The target was a bacterial DUF4325 domain-containing protein.

Target sequence: MKIDISKFGTTLISRPSGKEAFLAFKSNLVNIVKSETIELDFEKISVLAPAWADEFITPLVRIYGKKVLFLNTENPSVQATLNILKKSKES

Starting antibody Fv, with each chain numbered sequentially: VH: QVQLVQSGAEVKKPGSSVKVSCKASGYYFFFHSLHWVRQAPGQGLEWMGIISVLLGSTYYNQRFKGRVTITADESTSTAYMELSSLRSEDTAVYYCARFMSYRKPRHYWGQGTLVTVSS VL: DIVMTQTPLSLSVTPGQPASISCRSSQSVLRDGVDTYLHWYLQKPGQSPQLLIYKVSNRASGVPDRFSGSGSGTDFTLKISRVEAEDVGVYYCMQSLKLPLTFGQGTKLEIK

Predicted complex (target, then binder):
């Protein structure tokens, strides 16, 4: 399943908006088999903050693990956020 | 400059395995995905699979029925494609490729690795 | 899987004449009513494939304006307004909307 992150906006900053985005999207997860690959597409993102990503990306990775693919991640804000999320998980 | 440099040509017997390497430079290997595509002599392009290096997440073309394994080594910025239970039909040039869609798309391909499977 | 079907599979063209290549997808490659994930590659003899057209009609960097792409839905066309000797090779359409990524069979362009 492909998730266009920009459907939630191109400037994704706050934790509350990240939580709302995940809850709004959660109904689509009912139709996804657990073994299905989840594609996160960042092509159109201008700003991604760790707080928003922690409420949306973190719970997806918890559910699907290595079934989550990260696509179109050239934006420096996206890279910085993903690095922060990865490092916090490793602590 | 983005570069994808692949390992050299190989000759293999049926039933064996081959592991092709793809060394990446000129970008942050860790944050991106890498694709594998093959081309049999005189034939078209066939997509084999993808790795998202961040978590080591992979997706494979079902046409290979579990014979393909794609891995990455972050410390050397190198991806690997291993194809097992080789058949003569697996004789092909194997490419690694990076497809970028951010702003102006840029697509980078390795130089290709010829794998010959013969008795 | 999204099947990509190219026609013709071979073209022989006199230099300076136009060429046209069709690609049909077995299902839509449109994302969110906005972007169509249909691309064209050229593989020149002895070389790796190179991006020619992305998202139906956008020329990749360094691609001459004699190359144009068009189409919608499931039907797409690559046109070369005036074929030159350097255009020899195999042309592929490719969809990047869904995994597995899929290519057309290829269209070999030769100079008469």
């Amino acid at each position: 399943m492909k998730i266009d992150i920009s459907k939630f906006g191109t400037t994704l900053i706050s934790r509350p908006s990240g939580k709302e985005a995940f809850l709004a999207f959660k109904s689509n997860l009912v139709n996804i088999v657990k073994s299905e690959t989840i594609e996160l597409d960042f092509e159109k993102i201008s700003v991604l903050a760790p707080a928003w990503a922690d409420e949306f990306i973190t719970p997806l990775v918890r559910i699907y693990g290595k079934k989550v693919l990260f696509l179109n991640t050239e934006n420096p804000s996206v890279q910085a956020t993903l690095n922060i999320l990865k490092k916090s998980k490793e602590s | 400059q983005v570069q994808l440099v692949q390992s050299g040509a190989e000759v293999k017997k049926p039933g064996s395995s081959v592991k092709v390497s793809c060394k990446a430079s000129g970008y942050y290997f860790f944050f991106h995905s890498l694709h594998w595509v093959r081309q049999a002599p005189g034939q078209g392009l066939e997509w084999m699979g993808i790795i998202s290096v961040l978590l080591g997440s992979t997706y494979y073309n079902q046409r290979f029925k579990g014979r393909v394994t794609i891995t990455a080594d972050e410390s050397t910025s190198t991806a690997y494609m291993e194809l097992s239970s080789l058949r003569s039909e697996d004789t092909a040039v194997y490419y690694c490729a990076r497809f970028m869609s951010y702003r102006k798309p840029r697509h980078y391909w390795g130089q290709g690795t010829l794998v010959t499977v013969s008795s | 899987d999204i099947v990509m079907t190219q026609t013709p599979l071979s073209l022989s063209v006199t230099p300076g004449q136009p060429a046209s290549i069709s690609c049909r997808s077995s299902q839509s490659v449109l994302r969110d009513g906005v972007d169509t994930y249909l691309h064209w590659y050229l593989q020149k003899p002895g070389q790796s494939p190179q991006l020619l057209i992305y998202k139906v009609s956008n020329r990749a960097s360094g691609v001459p304006d004699r190359f144009s792409g068009s189409g919608s839905g499931t039907d797409f066309t690559l046109k070369i307004s005036r074929v030159e000797a350097e255009d020899v090779g195999v042309y592929y359409c490719m969809q990047s909307l869904k995994l597995p990524l899929t290519f057309g069979q290829g269209t070999k362009l030769e100079i008469k």

All structures and outcomes here were predicted by a model rather than measured, and real binding may differ.

## Trial 1: heavy L54D

The binder bearing heavy L54D was predicted to engage the target far less tightly than the parent sequence, meaning the best design so far. In CDR-H2, the leucine had rested against target F70 and L82, with its backbone hydrogen-bonded to target K86. With aspartate, the model found no reliable pose, probably because burying a charge against those greasy side chains was too costly.

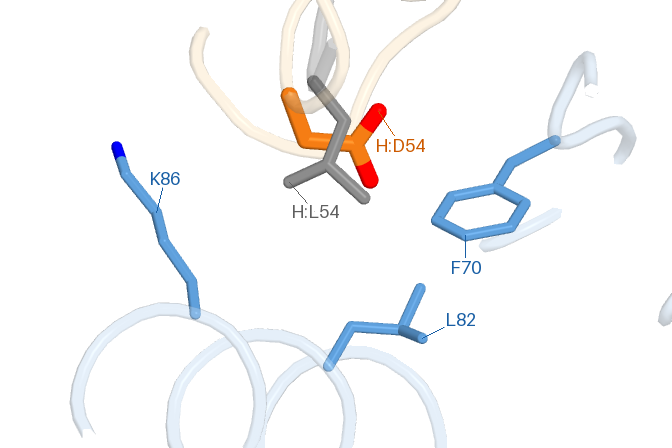
Heavy L54D is shown beside target F70, L82 and K86, with the old side chain gray, the new one orange and target residues blue. The close-ups each come from a single predicted structure, whose polar contacts are dashed; only those that persist from model to model count as bonds in the text.

## Trial 2: heavy H32Y/L54M

At a glance, heavy H32Y/L54M seemed to hurt predicted binding badly. The histidine had hydrogen-bonded to target T73 and Q79, while the leucine had covered target F70 and L82. The variant's placement was uncertain. Tyrosine may have been too bulky, or methionine a poorer fit, but we could not separate the two.

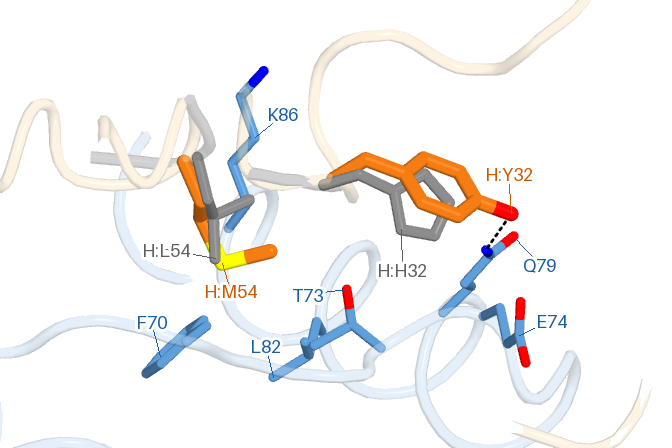
Heavy H32Y/L54M appears among target F70, T73, E74, Q79, L82 and K86.

## Trial 3: heavy F30Y

Following heavy F30Y, computed affinity stayed near that of the parent sequence. Both rings lay against target K86, and tyrosine added a hydrogen bond to it. A new bond often just replaces one to water, which may be why this one bought nothing. The edit was not kept.

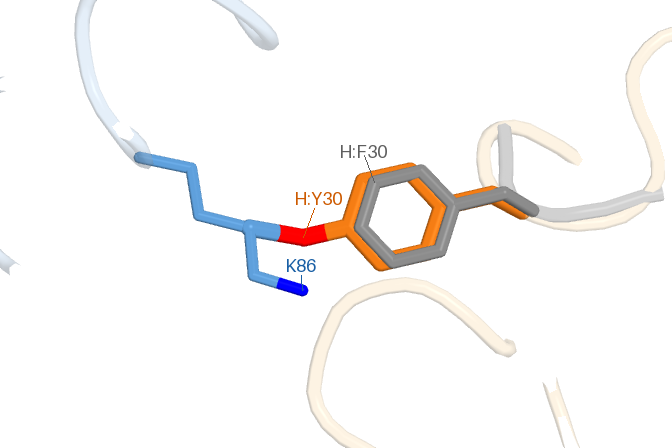
Heavy F30Y is drawn next to target K86.

## Trial 4: heavy Y28N/light D35Q

With heavy Y28N/light D35Q, the modelled binder held the target about as tightly as the parent sequence did. The heavy edit gave up a faint contact with target Q79. The light edit removed both a salt bridge to target K44 and a repulsion from target E43, leaving glutamine grazing the pair. Those effects may have cancelled, and neither edit went forward.

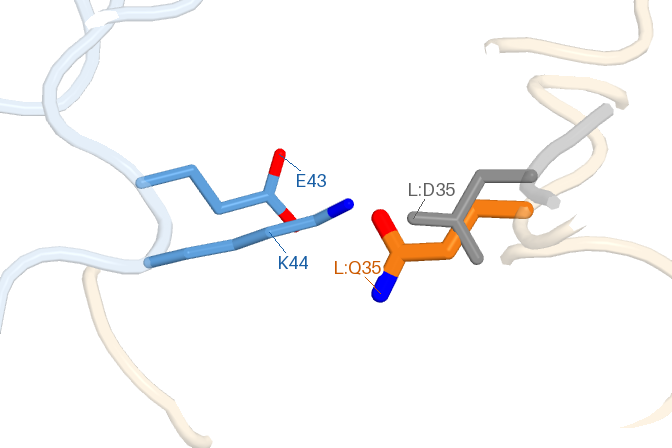
Light D35Q is shown with target E43 and K44.

## Trial 5: heavy L55D/light R31I

Heavy L55D/light R31I looked very damaging to predicted binding. Heavy L55 had nestled against target V61 and F70, and light R31 had formed salt bridges with target D4 and D41. No dependable pose emerged afterwards. Another aspartate facing a hydrophobic surface was a plausible culprit, though the light edit could have contributed.

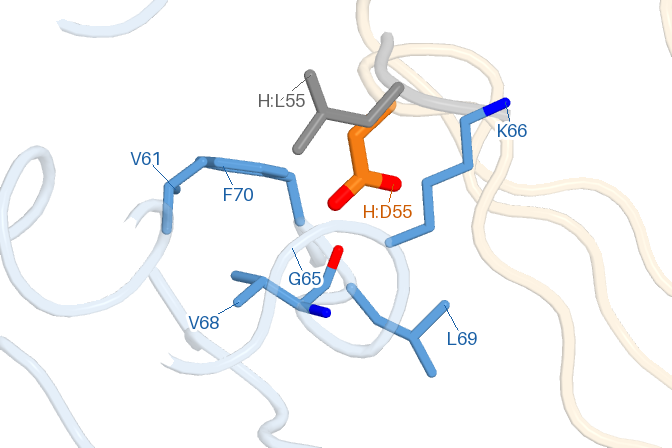
Heavy L55D is laid onto the parent sequence's pose, near target V61, L69 and F70.

## Trial 6: heavy S52N/S57E

Expected affinity after heavy S52N/S57E fell far below that of the parent sequence. Both serines had hydrogen-bonded to the target's backbone, heavy S52 at target F70 and heavy S57 at target K66 and V68. The variant could not be placed with confidence. Such a close approach to the main chain probably left little room for longer side chains.

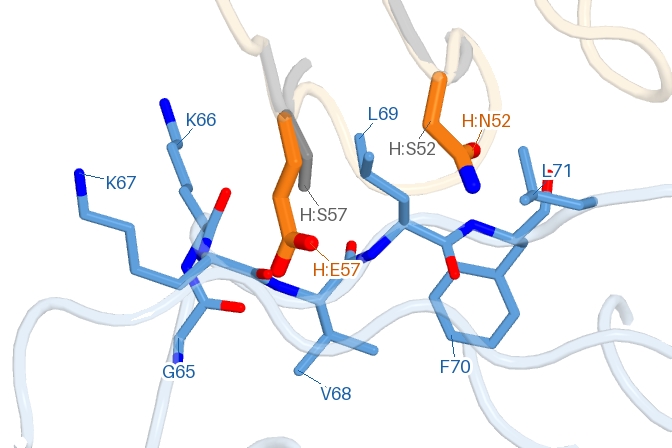
Heavy S52N/S57E is overlaid on the parent sequence's pose, along target G65 through L71.

## Trial 7: heavy I50L/S101R

The binder carrying heavy I50L/S101R was predicted to grip far less tightly than the parent sequence. The isoleucine had brushed target L69 and L71, and the serine had sat against target E43. Arginine near a glutamate might sound attractive, yet no convincing complex resulted. Perhaps the long, charged side chain did not fit, or the altered branching at heavy position 50 disturbed its neighbours.

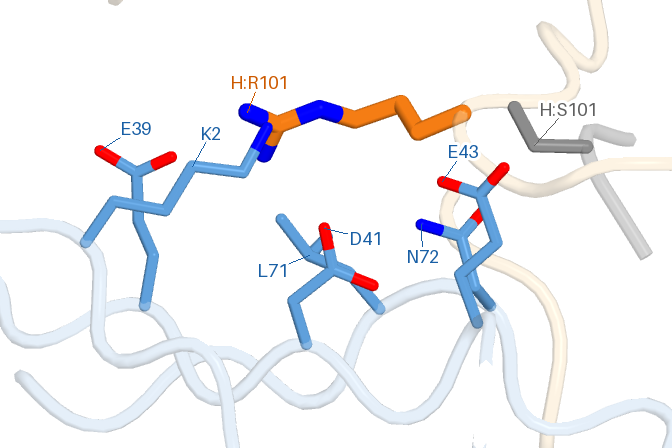
Heavy S101R is placed on the parent sequence's pose, with target K2, E39, D41, E43, L71 and N72.

## Trial 8: light D32F

Light D32F seemed neutral for modelled binding. The aspartate had paired with target K7 while sitting uncomfortably near the like charge of target D4. Phenylalanine lost both interactions and leaned on target D4 instead. It was apparently an even trade, and the parent sequence stood.

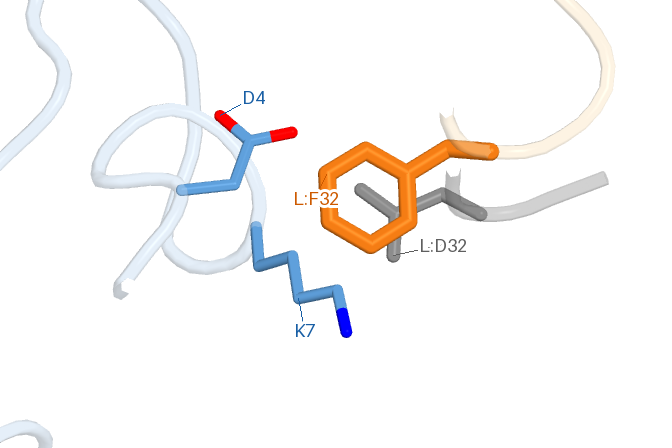
Light D32F appears with target D4 and K7.

## Trial 9: heavy Y102H

Relative to the parent sequence, predicted affinity was roughly maintained after heavy Y102H. Histidine kept the tyrosine's contact with target E74 but lost its packing and hydrogen bond with target N75. Meanwhile, heavy H32 gained a hydrogen bond to target E74, possibly making up the difference. The tyrosine stayed.

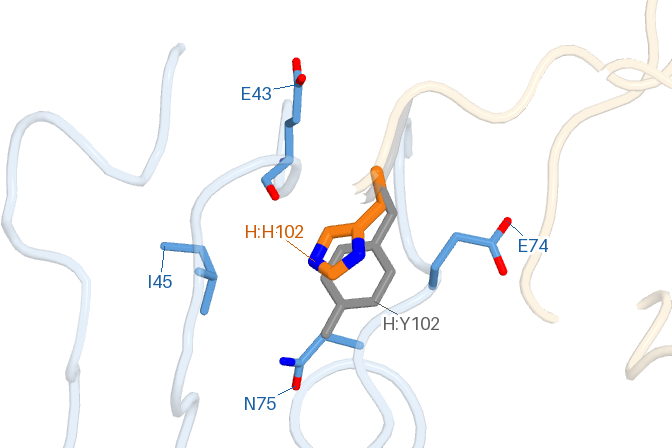
Heavy Y102H is shown near target E43, I45, E74 and N75.

## Trial 10: light Y37N

The binder bearing light Y37N was expected to engage about as tightly as the parent sequence. The tyrosine had hydrogen-bonded to target E43, whereas the shorter asparagine made no lasting contact. Nearby, light R31 stopped packing against target D4 and came close to the like charge of target K44. These contacts did not explain why the edit cost so little. It was set aside.

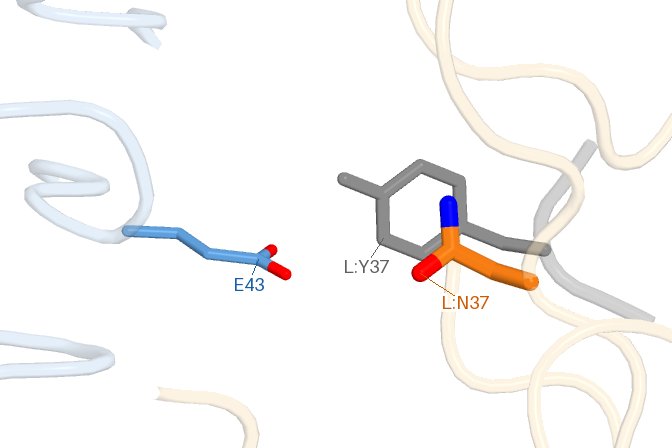
Light Y37N is drawn with target E43.

## Trial 11: heavy I50D/S101D

Heavy I50D/S101D seemed to hurt computed binding. One aspartate replaced an isoleucine at the edge of target L69 and L71, and the other replaced the serine against target E43. Without a trustworthy pose, we could only infer the trouble: a charge near hydrophobic residues, an acid near another acid, or both.

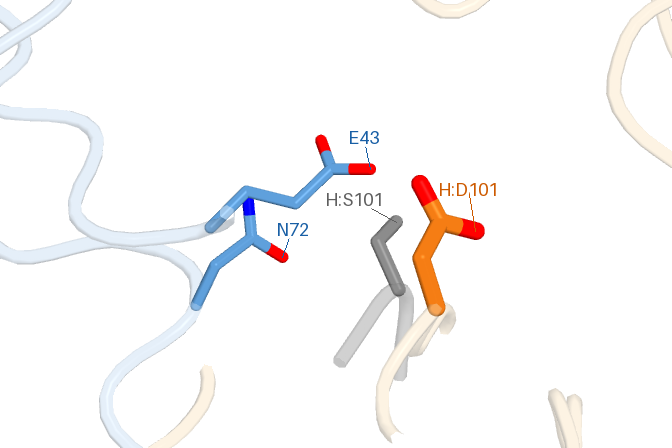
Heavy S101D is superimposed on the parent sequence's pose, beside target E43 and N72.

## Trial 12: heavy F31L/S52R

Following heavy F31L/S52R, predicted affinity dropped steeply from that of the parent sequence, which was still the starting design. The phenylalanine had lain across target Q79 and N83, with a backbone hydrogen bond to target T73. The serine had tucked against target L69 and bonded to the backbone of target F70. The model settled on no clear arrangement. Crowding by arginine, loss of the ring, or both could have been responsible.

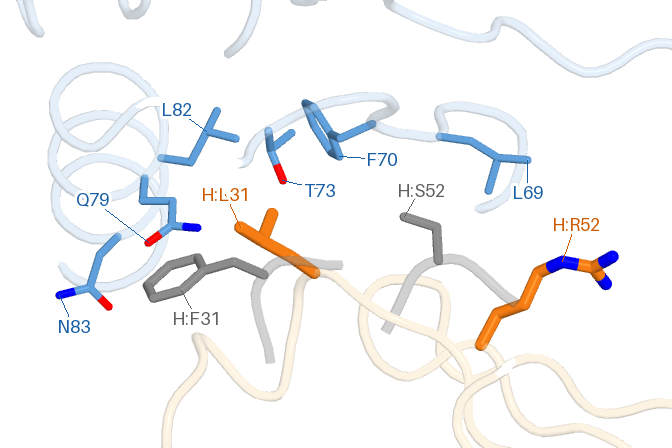
Heavy F31L/S52R appears among target L69, F70, T73, Q79, L82 and N83.

## Trial 13: heavy S101L

The binder bearing heavy S101L was predicted to engage the target more tightly than the parent sequence did. Serine had packed against target E43, yet leucine only skimmed target E43 and N72. Elsewhere, light R31 gained contact with target K2 and light S96 formed a backbone hydrogen bond to it, while heavy H32 lost its bond to target Q79. The benefit may therefore have come from a resettling of the interface. This variant became the parent sequence.

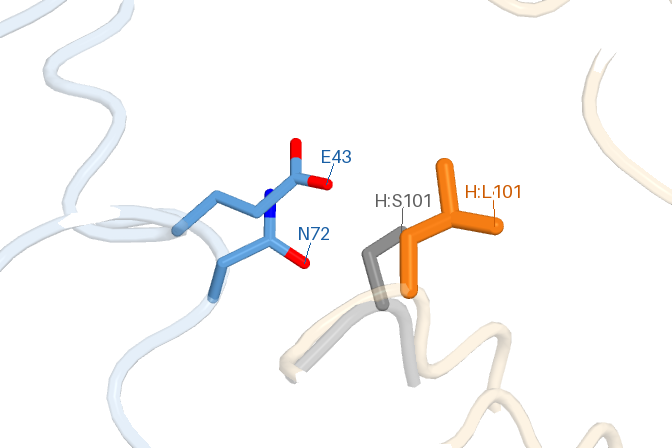
Heavy S101L is shown with target E43 and N72.

## Trial 14: heavy M100T

Heavy M100T seemed to help modelled binding greatly. Methionine had simply rested against target E74, whereas threonine kept that contact and added a hydrogen bond. A short side chain with a hydroxyl plausibly suited the carboxylate better. Heavy L101 also gained a backbone hydrogen bond to target N72, and heavy H32 recovered its bond to target Q79, although heavy Y102 lost its bond to target N75. The edit was carried forward.

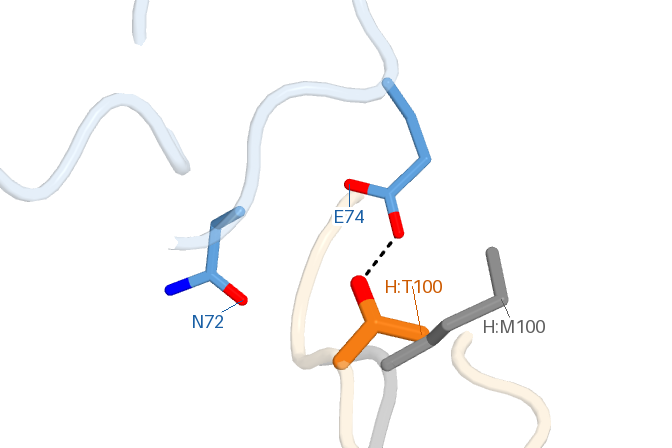
Heavy M100T is drawn beside target N72 and E74.

## Trial 15: heavy H32S/light R31L

With the updated parent sequence as reference, predicted affinity increased after heavy H32S/light R31L. Serine gave up the histidine's hydrogen bonds to target T73 and Q79, keeping only a glancing contact with the former. Leucine stayed against target K2 but lost the arginine's contact with target D4 and salt bridge to target D41. So the contacts did not explain the gain. Less crowding or a lower cost of shedding water might have, but neither edit could be credited alone. Both were kept.

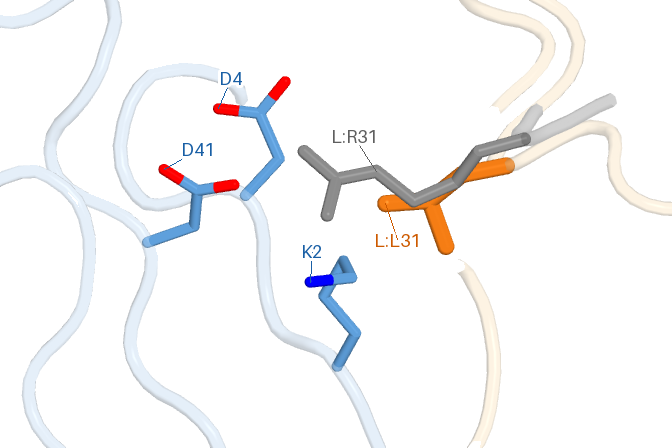
Light R31L appears with target K2, D4 and D41.

## What the predictions favored

The best design combined heavy H32S/M100T/S101L with light R31L, and it was predicted to bind far better than the start.

Final sequence: VH: QVQLVQSGAEVKKPGSSVKVSCKASGYYFFFSSLHWVRQAPGQGLEWMGIISVLLGSTYYNQRFKGRVTITADESTSTAYMELSSLRSEDTAVYYCARFTLYRKPRHYWGQGTLVTVSS VL: DIVMTQTPLSLSVTPGQPASISCRSSQSVLLDGVDTYLHWYLQKPGQSPQLLIYKVSNRASGVPDRFSGSGSGTDFTLKISRVEAEDVGVYYCMQSLKLPLTFGQGTKLEIK

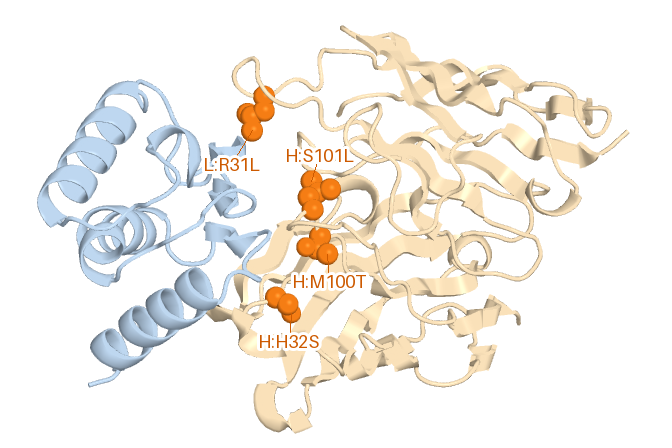
The whole final complex is shown with the target pale blue, the binder pale orange and the side chains that differ from the start as orange spheres.

So what did this target want? The predictions favored a hydrophobic anchor, with heavy L54 and L55 over target V61, F70 and L82, and the ring of heavy F31 against the helix bearing target Q79 and N83. Alongside, they favored small serines at heavy 52 and 57, bonded to the target's backbone. Of these positions, only heavy 54 was edited alone.

In CDR-H3, the clearest preferences were threonine at heavy 100, joining heavy R98 in engaging target E74, and an uncharged leucine at heavy 101. A small serine at heavy 32 and a leucine at light 31 were favored as a pair. Heavy 28, 30 and 102 and light 32, 35 and 37 tolerated the edits tried, even when a hydrogen bond or salt bridge disappeared.

The predictions argued against an acid at heavy 54. On the less certain evidence of paired edits, they also argued against acids at heavy 50 and 55, either charge at heavy 101, and bulkier side chains at heavy 32, 52 and 57.